Side-chain replacements in a minibinder against a Paenibacillus DUF4825 protein

The starting design is a 63-residue minibinder that lays two helices across a mostly helical surface of its target, a DUF4825 domain-containing protein from an unclassified Paenibacillus. All structures and outcomes described here are model predictions, untested by experiment.

Target sequence: MRMVIQRCYLFLLISLVACTSKDEMYIPAQKMPVGFHKEFYTKSIEILNIIDSKMRAELPYTEEERKHVLGYFIKPTESDEELLFKADFSILEGIFQKYFEEKSKNNKTEMKRLNDMYNDSIKKVLRDLNLA

Starting design: MNAAEKRSQELMDLAMDSLDKLVDEVSDDVDDEAKERVSELAPAVTRYLKARIRRRRRRRRRR

Predicted structure:
């Protein structure tokens, strides 16, 4: 049993590294977008990681995640660049939530269309955050 | 409305509907401040989408 437990532990570590190194998290770029304040930039990446991880896992928000996401969007911004980014970002978030609405209806045609829209939107969000 | 404007309206609707649902789901009692903050975001989404349409019109003219 000790050898089997060590194999499972090693296998689990390898699996975690593979998942986390590819899908885990976006991290802040060294150079922020022009007009962003550091707290807003860091929080934007935190919220992006919530949305994208839930989208890839095909899971809806938890109650805590809903609170974090709403709090981010209702918090006032300190620049026009941040406000326009938040507008772009709200579109990604809207596509995400609509995807789960259509999933609950088993509407596979709309799910595919919304997934394609999501993939297009996230590319733009990543560019806006200097992450692509 | 043309196709670009219809697409922009759909994106606006997706963004605003989602935020309205978040307000309702998080705030069992009506939170007037949260609703006001969400309503303040709508003009920014409109500005973003209009700018997006204007860039596409300029690219068409140059072609």
């Amino acid at each position: 049993m000790r050898m089997v437990i060590q194999r499972c532990y090693l296998f689990l570590l390898i699996s975690l590294v593979a998942c986390t190194s590819k899908d885990e998290m976006y991290i802040p770029a060294q150079k922020m977008p022009v007009g962003f304040h550091k707290e807003f930039y860091t929080k934007s990446i935190e919220i992006l990681n919530i949305i994208d991880s839930k989208m890839r896992a095909e899971l809806p928000y938890t109650e805590e995640e809903r609170k974090h996401v709403l709090g981010y969007f209702i918090k006032p911004t300190e620049s026009d660049e941040e406000l326009l980014f938040k507008a772009d970002f709200s579109i990604l978030e809207g596509i995400f939530q609509k995807y789960f609405e259509e999933k609950s209806k088993n509407n596979k045609t709309e799910m595919k269309r919304l997934n394609d829209m999501y993939n297009d939107s996230i590319k733009k969000v990543l560019r806006d955050l200097n992450l692509a | 409305m043309n196709a670009a404007e219809k697409r922009s309206q759909e994106l606006m609707d997706l963004a605003m509907d989602s935020l309205d649902k978040l307000v309702d789901e998080v705030s069992d009692d009506v939170d007037d401040e949260a609703k006001e903050r969400v309503s303040e975001l709508a003009p920014a989404v409109t500005r973003y989408l209009k700018a997006r349409i204007r860039r596409r019109r300029r690219r068409r003219r140059r072609r």

In the binder's first helix, Leu11 and Ala15 meet target Ile91, Leu19 meets Phe73, and Leu22, Val23 and Val26 cover Leu70. The second helix runs past target Ile74, Leu83, Ala87 and Ile91. Binder Glu10, Glu25 and Arg47 form salt bridges with target Arg113, Arg66 and Asp80, respectively. Each candidate is made from, and compared with, the best design so far, called the parent. Replacements are always in the binder, and residues numbered above 60 here belong to the target.

Val23→Arg + Glu25→Gly + Val38→Pro + Ala44→Ile ranks far lower than the parent. Arg23 only grazes target Leu70, where valine fitted snugly, and Gly25 gives up the salt bridge to Arg66. Ile44 still meets Leu83, but the neighbouring bridge from Arg47 to Asp80 disappears. Glycine and proline may also destabilize both helices.

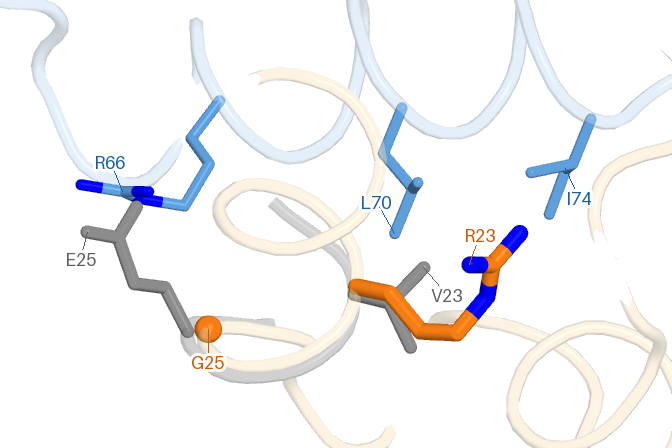
Glu25→Gly and Val23→Arg near target Arg66, Leu70 and Ile74, with old side chains gray, new ones orange and target residues blue. Here and below, any dashes link polar atoms that lie close in one sampled model; the discussion ignores those that don't recur across predictions.

Ala15→Gly + Leu49→Ile also ranks far lower, and no reliable complex is predicted. Both original residues touch target Ile91, and Ala15 also meets Ser90. Removing a methyl group on one side and moving a branch on the other may loosen the fit around Ile91.

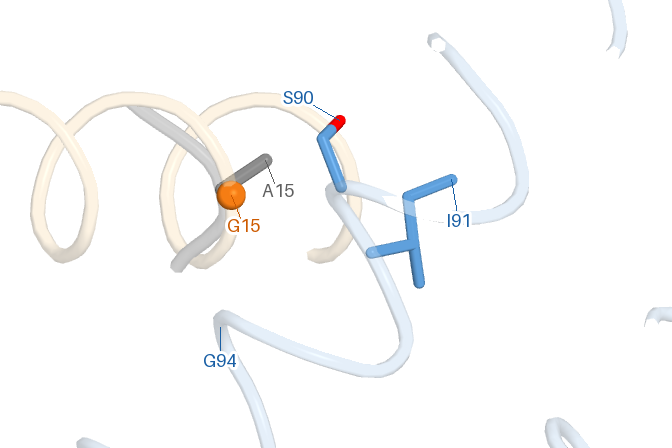
Ala15→Gly near target Ser90, Ile91 and Gly94.

With Glu10→Asn + Leu14→Val + Val23→Pro + Leu41→Met, the candidate ranks far lower and its placement is uncertain. Asparagine lacks the charge that paired with target Arg113, valine shortens the side chain lying over Gly94 and Lys98, and proline probably distorts the first helix beside Leu70. The effect of methionine, replacing a leucine against Lys86, cannot be separated from these.

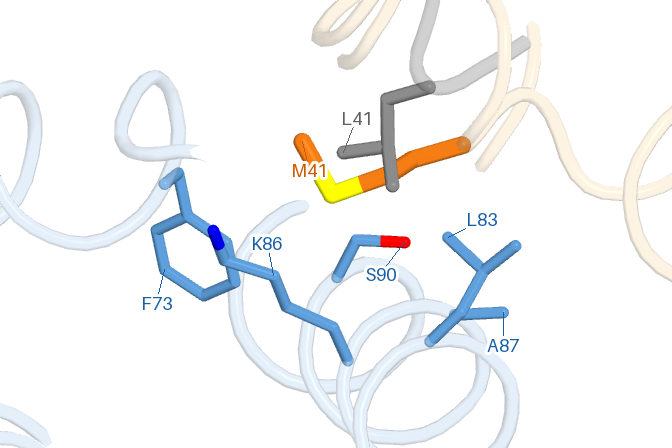
Leu41→Met near target Phe73, Leu83, Lys86, Ala87 and Ser90.

Ala34→Phe + Val45→His ranks lower, although both new side chains gain contacts. Phe34 covers target Leu70 and Ile74, where alanine merely brushed Ile74. His45 keeps Ala87, reaches Ile91 and hydrogen-bonds to Ser90. However, binder Leu22 and Val26 both lose Arg66, suggesting that added bulk on the second helix displaces the first.

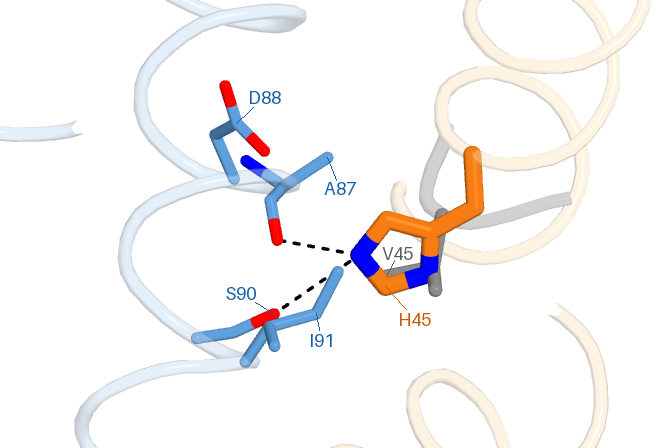
Val45→His near target Ala87, Asp88, Ser90 and Ile91.

The candidate carrying Glu10→Ala + Leu19→Ile ranks far lower, with no dependable binding arrangement. Alanine cannot pair with target Arg113, and isoleucine, which branches closer to the backbone, may fit Phe73 less well than leucine. Either change could be responsible.

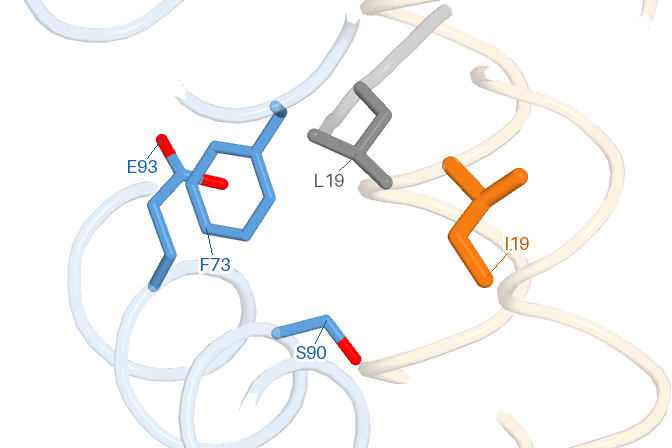
Leu19→Ile near target Phe73, Ser90 and Glu93.

Leu22→Phe + Arg52→Leu ranks lower. The ring at position 22 retains target Val69 and Leu70 but trades Tyr61 and Arg66 for Phe73 and Glu93. Nearby, Ser18 loses its hydrogen bond to Gln97 and Val23 leaves Leu70, so the ring may shift the helix. Leu52 finds no lasting partner, whereas arginine lightly touched Lys124.

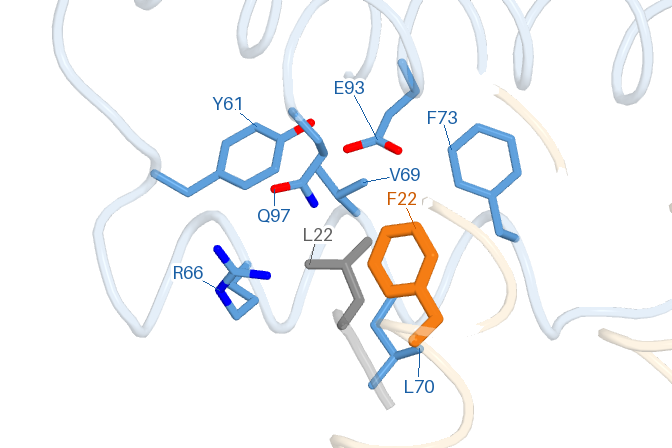
Leu22→Phe among target Tyr61, Arg66, Val69, Leu70, Phe73, Glu93 and Gln97.

Val45→Phe + Arg47→Lys places far lower in the ranking. Phenylalanine meets target Ala87 as valine did, gaining no new partner for its bulk. Lysine preserves the positive charge but not the salt bridge to Asp80, which may need arginine's longer reach and broader charged group.

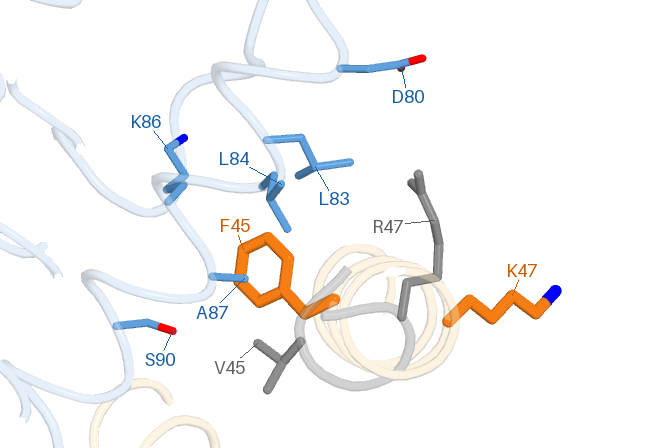
Val45→Phe and Arg47→Lys near target Asp80, Leu83, Leu84, Lys86 and Ala87.

For Leu19→Ser + Arg37→Val, the rank is far lower and the binder cannot be placed reliably. Small, polar serine is probably a poor substitute for leucine against the ring of target Phe73. Valine shortens a side chain that lay along Ile74 and the loop residue Pro76.

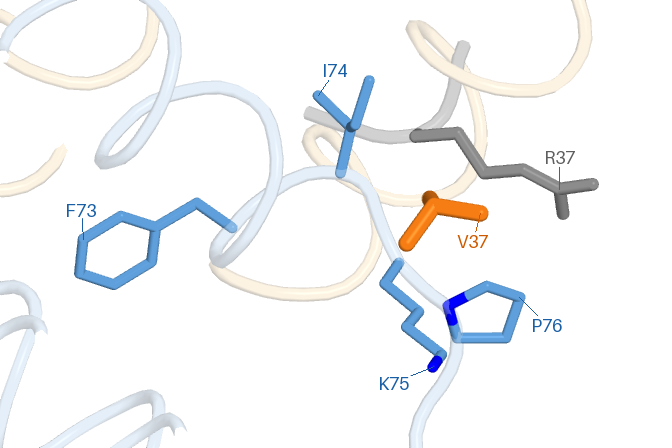
Arg37→Val near target Phe73, Ile74, Lys75 and Pro76.

Leu11→Met + Ala15→Met + Leu22→Arg + Leu41→His ranks far lower, again without a trustworthy complex. The methionines change both first-helix contacts with target Ile91, and the one at position 15 may be too large. Arginine brings a positive charge to a largely nonpolar site beside Arg66, while histidine puts a polar ring where leucine met Lys86.

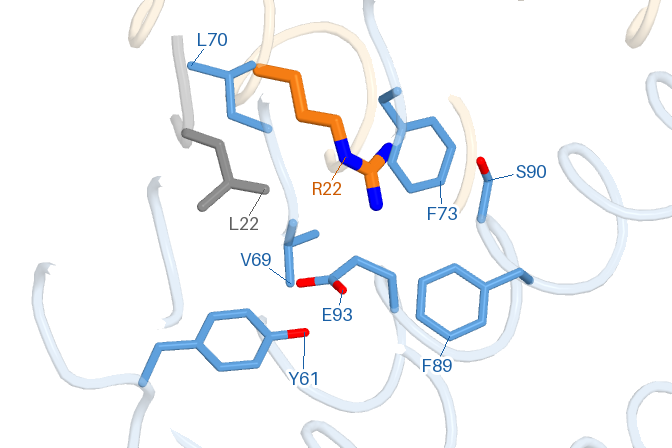
Leu22→Arg near target Tyr61, Val69, Leu70, Phe73 and Glu93.

Leu11→Phe + Arg47→Pro comes out far lower than the parent. Phe11 keeps target Ile91 and adds Met117, but Pro47 abandons the salt bridge to Asp80, and Val23 loses Leu70. Proline lacks a backbone amide hydrogen and probably disrupts the second helix, which could mask any benefit from the ring.

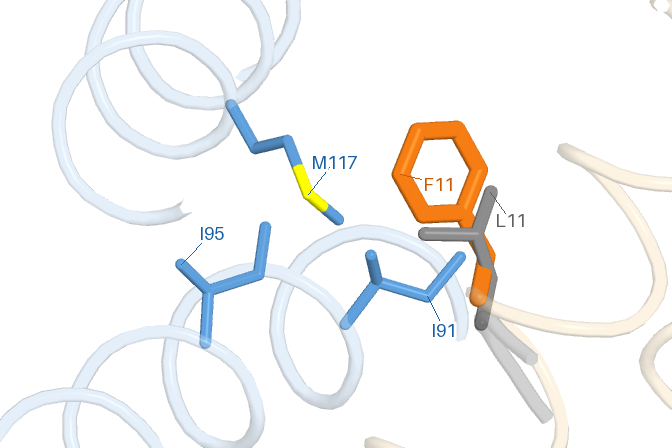
Leu11→Phe near target Ile91, Ile95 and Met117.

Glu10→Asp + Ala34→Lys ranks far lower and yields no well-defined complex. Aspartate keeps the negative charge but may be too short to reach target Arg113. Lysine places a long, charged side chain where alanine skimmed the nonpolar Ile74.

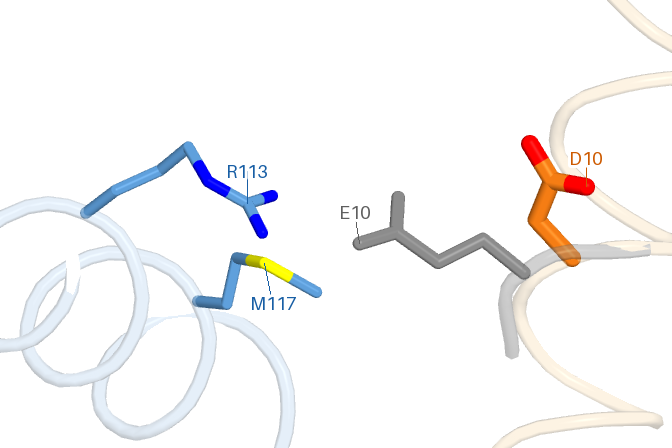
Glu10→Asp near target Arg113 and Met117.

Combining Leu14→Lys + Val23→Phe gives a far lower rank and an unresolved position on the target. Leu14 lay over target Gly94 and Lys98, where another lysine could be repelled. Phenylalanine remains nonpolar but may crowd Leu70, which the smaller valine touched.

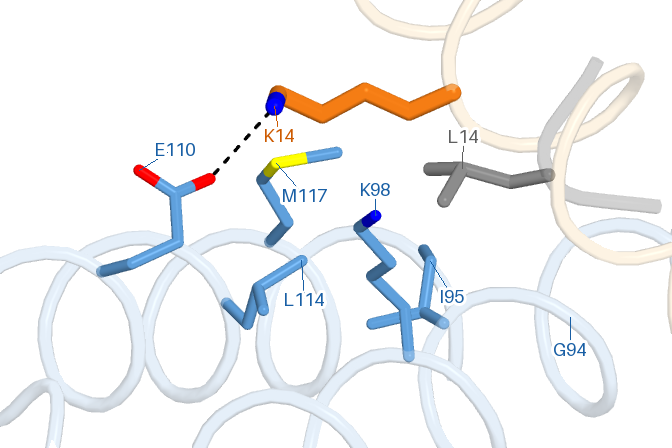
Leu14→Lys near target Gly94, Ile95, Lys98, Glu110, Leu114 and Met117.

Arg7→Tyr + Val26→Tyr ranks far higher and becomes the parent. Arg7 had no consistent partner, whereas Tyr7 rests against target Met117. Tyr26 meets Arg66, Lys67 and Leu70 as valine did, but offers a broader face to their aliphatic portions. Binder Ala34 and Val38 close on Ile74, and Arg37 hydrogen-bonds to its backbone, although Val23 loses Leu70. The rings plausibly anchor the first helix near both ends, but their separate contributions are unknown.

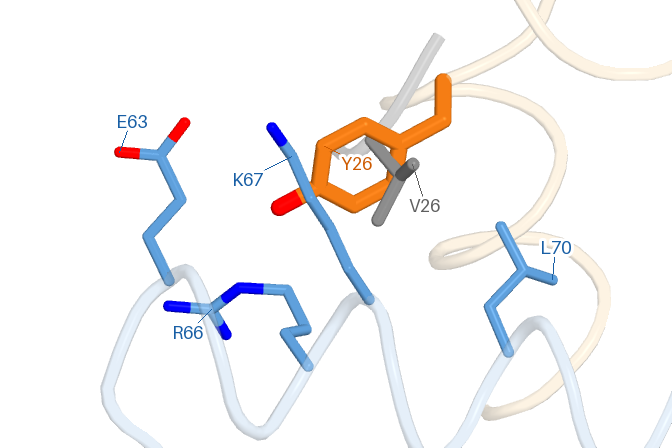
Val26→Tyr near target Glu63, Arg66, Lys67 and Leu70.

Ala15→His + Ala44→Val ranks far lower than this new parent, with no credible placement. The alanines sat against target Ser90 and Ile91, and against Leu83, respectively, and larger side chains may hold the helices away. Position 15 appears to need a close fit, although glycine, methionine and histidine each came with other replacements.

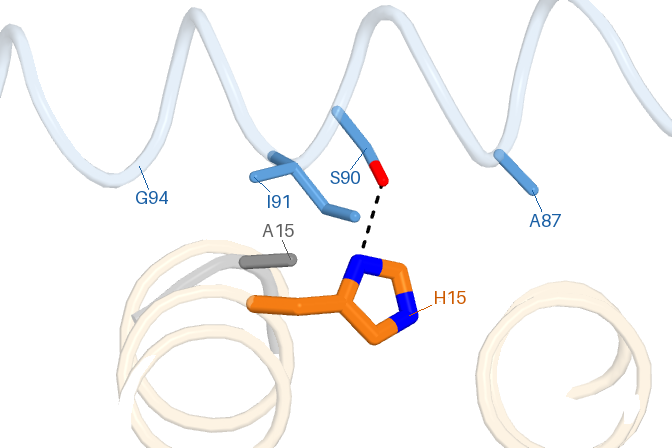
Ala15→His near target Ala87, Ser90, Ile91 and Gly94.

Gln9→Ala + Lys21→Arg + Leu41→Ile + Tyr48→Val ranks higher, and all four replacements are carried forward. Position 9 stays clear of the target, and Arg21 keeps lysine's salt bridge to target Glu101. Ile41 adds Phe73 to the existing Lys86 contact. Val48 gives up tyrosine's hydrogen bond to Asp88 and its contacts with Ile91 and Lys124, settling against Leu84, Ala87 and Asp88. Binder Leu11 and Leu14 now reach Ile95, and Leu22 reaches Phe73, suggesting closer seating overall.

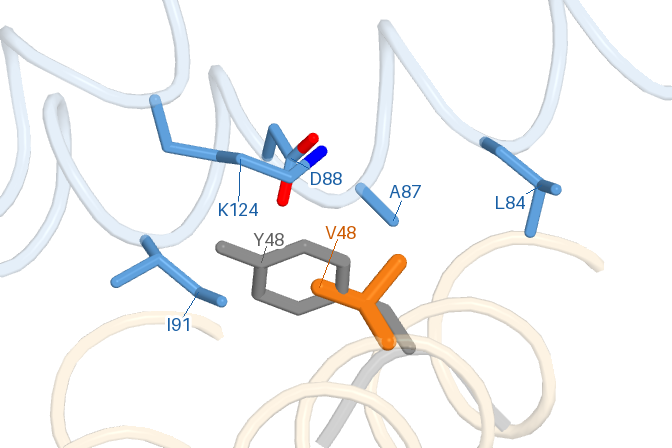
Tyr48→Val near target Leu84, Ala87, Asp88, Ile91 and Lys124.

Ser18→Arg + Val48→Tyr ranks far lower. Arg18 turns serine's hydrogen bond to target Glu93 into a salt bridge and also touches Gly94. The restored tyrosine hydrogen-bonds to Asp88 but leaves Leu84 and Ala87, and binder Arg52 loses the salt bridge it makes to Asp88 in the parent. Both enlargements may hinder close seating, though neither is tested alone.

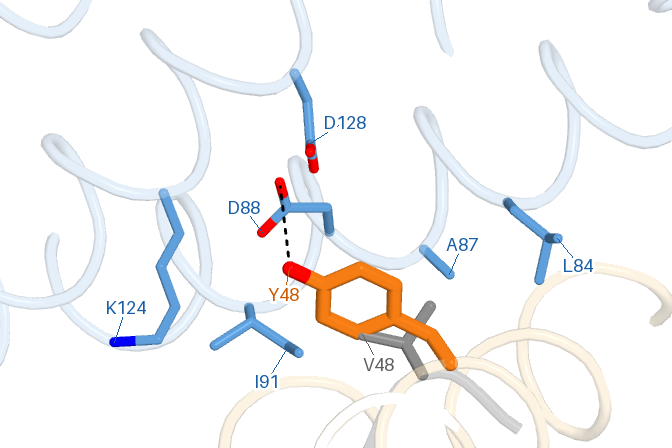
Val48→Tyr near target Leu84, Ala87, Asp88, Ile91, Lys124 and Asp128.

Leu22→His + Arg37→Ile ranks about level with the parent, which is retained. Histidine keeps target Val69 and Phe73, loses Arg66 and Leu70, and gains Tyr61 and a hydrogen bond to Glu93. Ile37 lies against Ile74 and Pro76 without arginine's hydrogen bond to the target backbone. The gains and losses may offset one another.

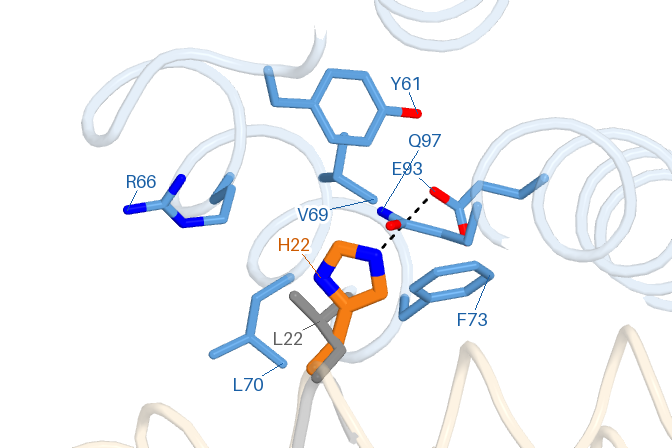
Leu22→His among target Tyr61, Arg66, Val69, Leu70, Phe73, Glu93 and Gln97.

With Leu22→Ile + Val38→Thr + Arg47→Glu + Leu49→Ile, the rank falls far lower. Ile22 keeps target Leu70 and Phe73 but loses Arg66 and Val69. Thr38 gives up valine's light contact with Phe73 and Ile74, and Ile49 hardly reaches Ile91. Glu47 loses the salt bridge to Asp80 and would be expected to repel it. Binder Tyr7 also leaves Met117, so the losses span both helices.

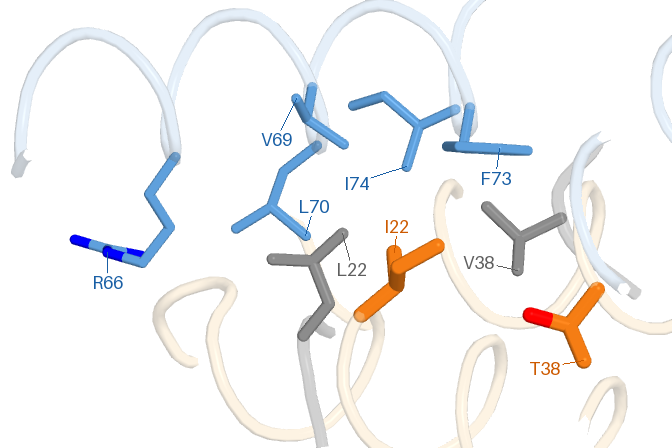
Leu22→Ile and Val38→Thr near target Arg66, Val69, Leu70, Phe73 and Ile74.

Arg37→Val + Glu40→Gln leaves the rank essentially unchanged, and the parent stands. Valine, like isoleucine, trades the backbone hydrogen bond for nonpolar contact with target Ile74 and keeps Pro76. Position 40 only brushes Leu83 either way, and Tyr26 gains a hydrogen bond to Glu63. This tolerance points to Leu19→Ser as the likelier problem in the earlier pairing with Arg37→Val, although the parent then was different.

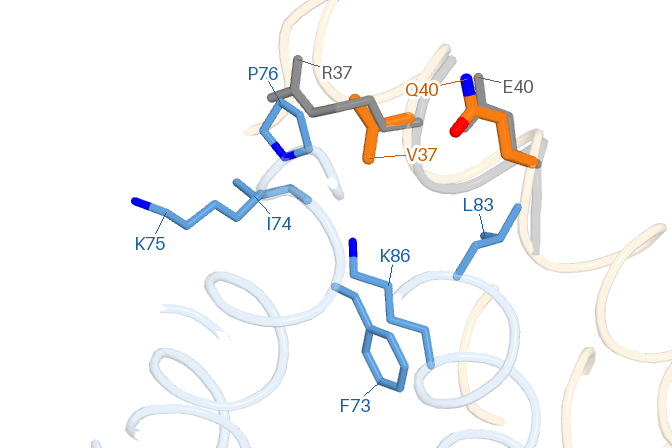
Arg37→Val and Glu40→Gln near target Phe73, Ile74, Lys75, Pro76, Leu83 and Lys86.

The best design overall carries Arg7→Tyr + Gln9→Ala + Lys21→Arg + Val26→Tyr + Leu41→Ile + Tyr48→Val. It ranks far higher than the starting design, and its interface is predicted with confidence.

Final design: MNAAEKYSAELMDLAMDSLDRLVDEYSDDVDDEAKERVSEIAPAVTRVLKARIRRRRRRRRRR

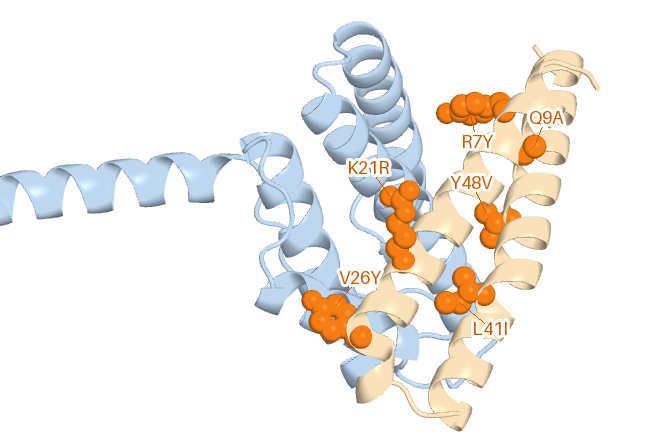
The final complex, with the target pale blue, the binder pale orange and side chains that differ from the start as orange spheres.

The predictions favor a binder that covers two nonpolar patches on this target. Around target Ile91 and Ile95, they favor leucines at binder positions 11, 14 and 49, with compact Ala15 and Val45. Around target Leu70 and Phe73, they favor Leu19, Leu22 and Ile41, with histidine a possible alternative at 22. Tyrosines at 7 and 26 extend the coverage toward Met117 and Lys67. Small side chains appear to suit positions 18, 44 and 48, while position 37 accepts arginine, isoleucine or valine.

The favored charge pairs join binder Glu10, Arg21, Glu25, Arg47 and Arg52 to target Arg113, Glu101, Arg66, Asp80 and Asp88, respectively. Every candidate that replaces Glu10 or Arg47 ranks far lower, even when the charge is preserved. Because replacements always come in groups, such preferences for individual positions remain inferences. The predictions argue against proline or glycine within the helices, extra bulk at closely fitting positions, and charges that face nonpolar patches or like charges on the target.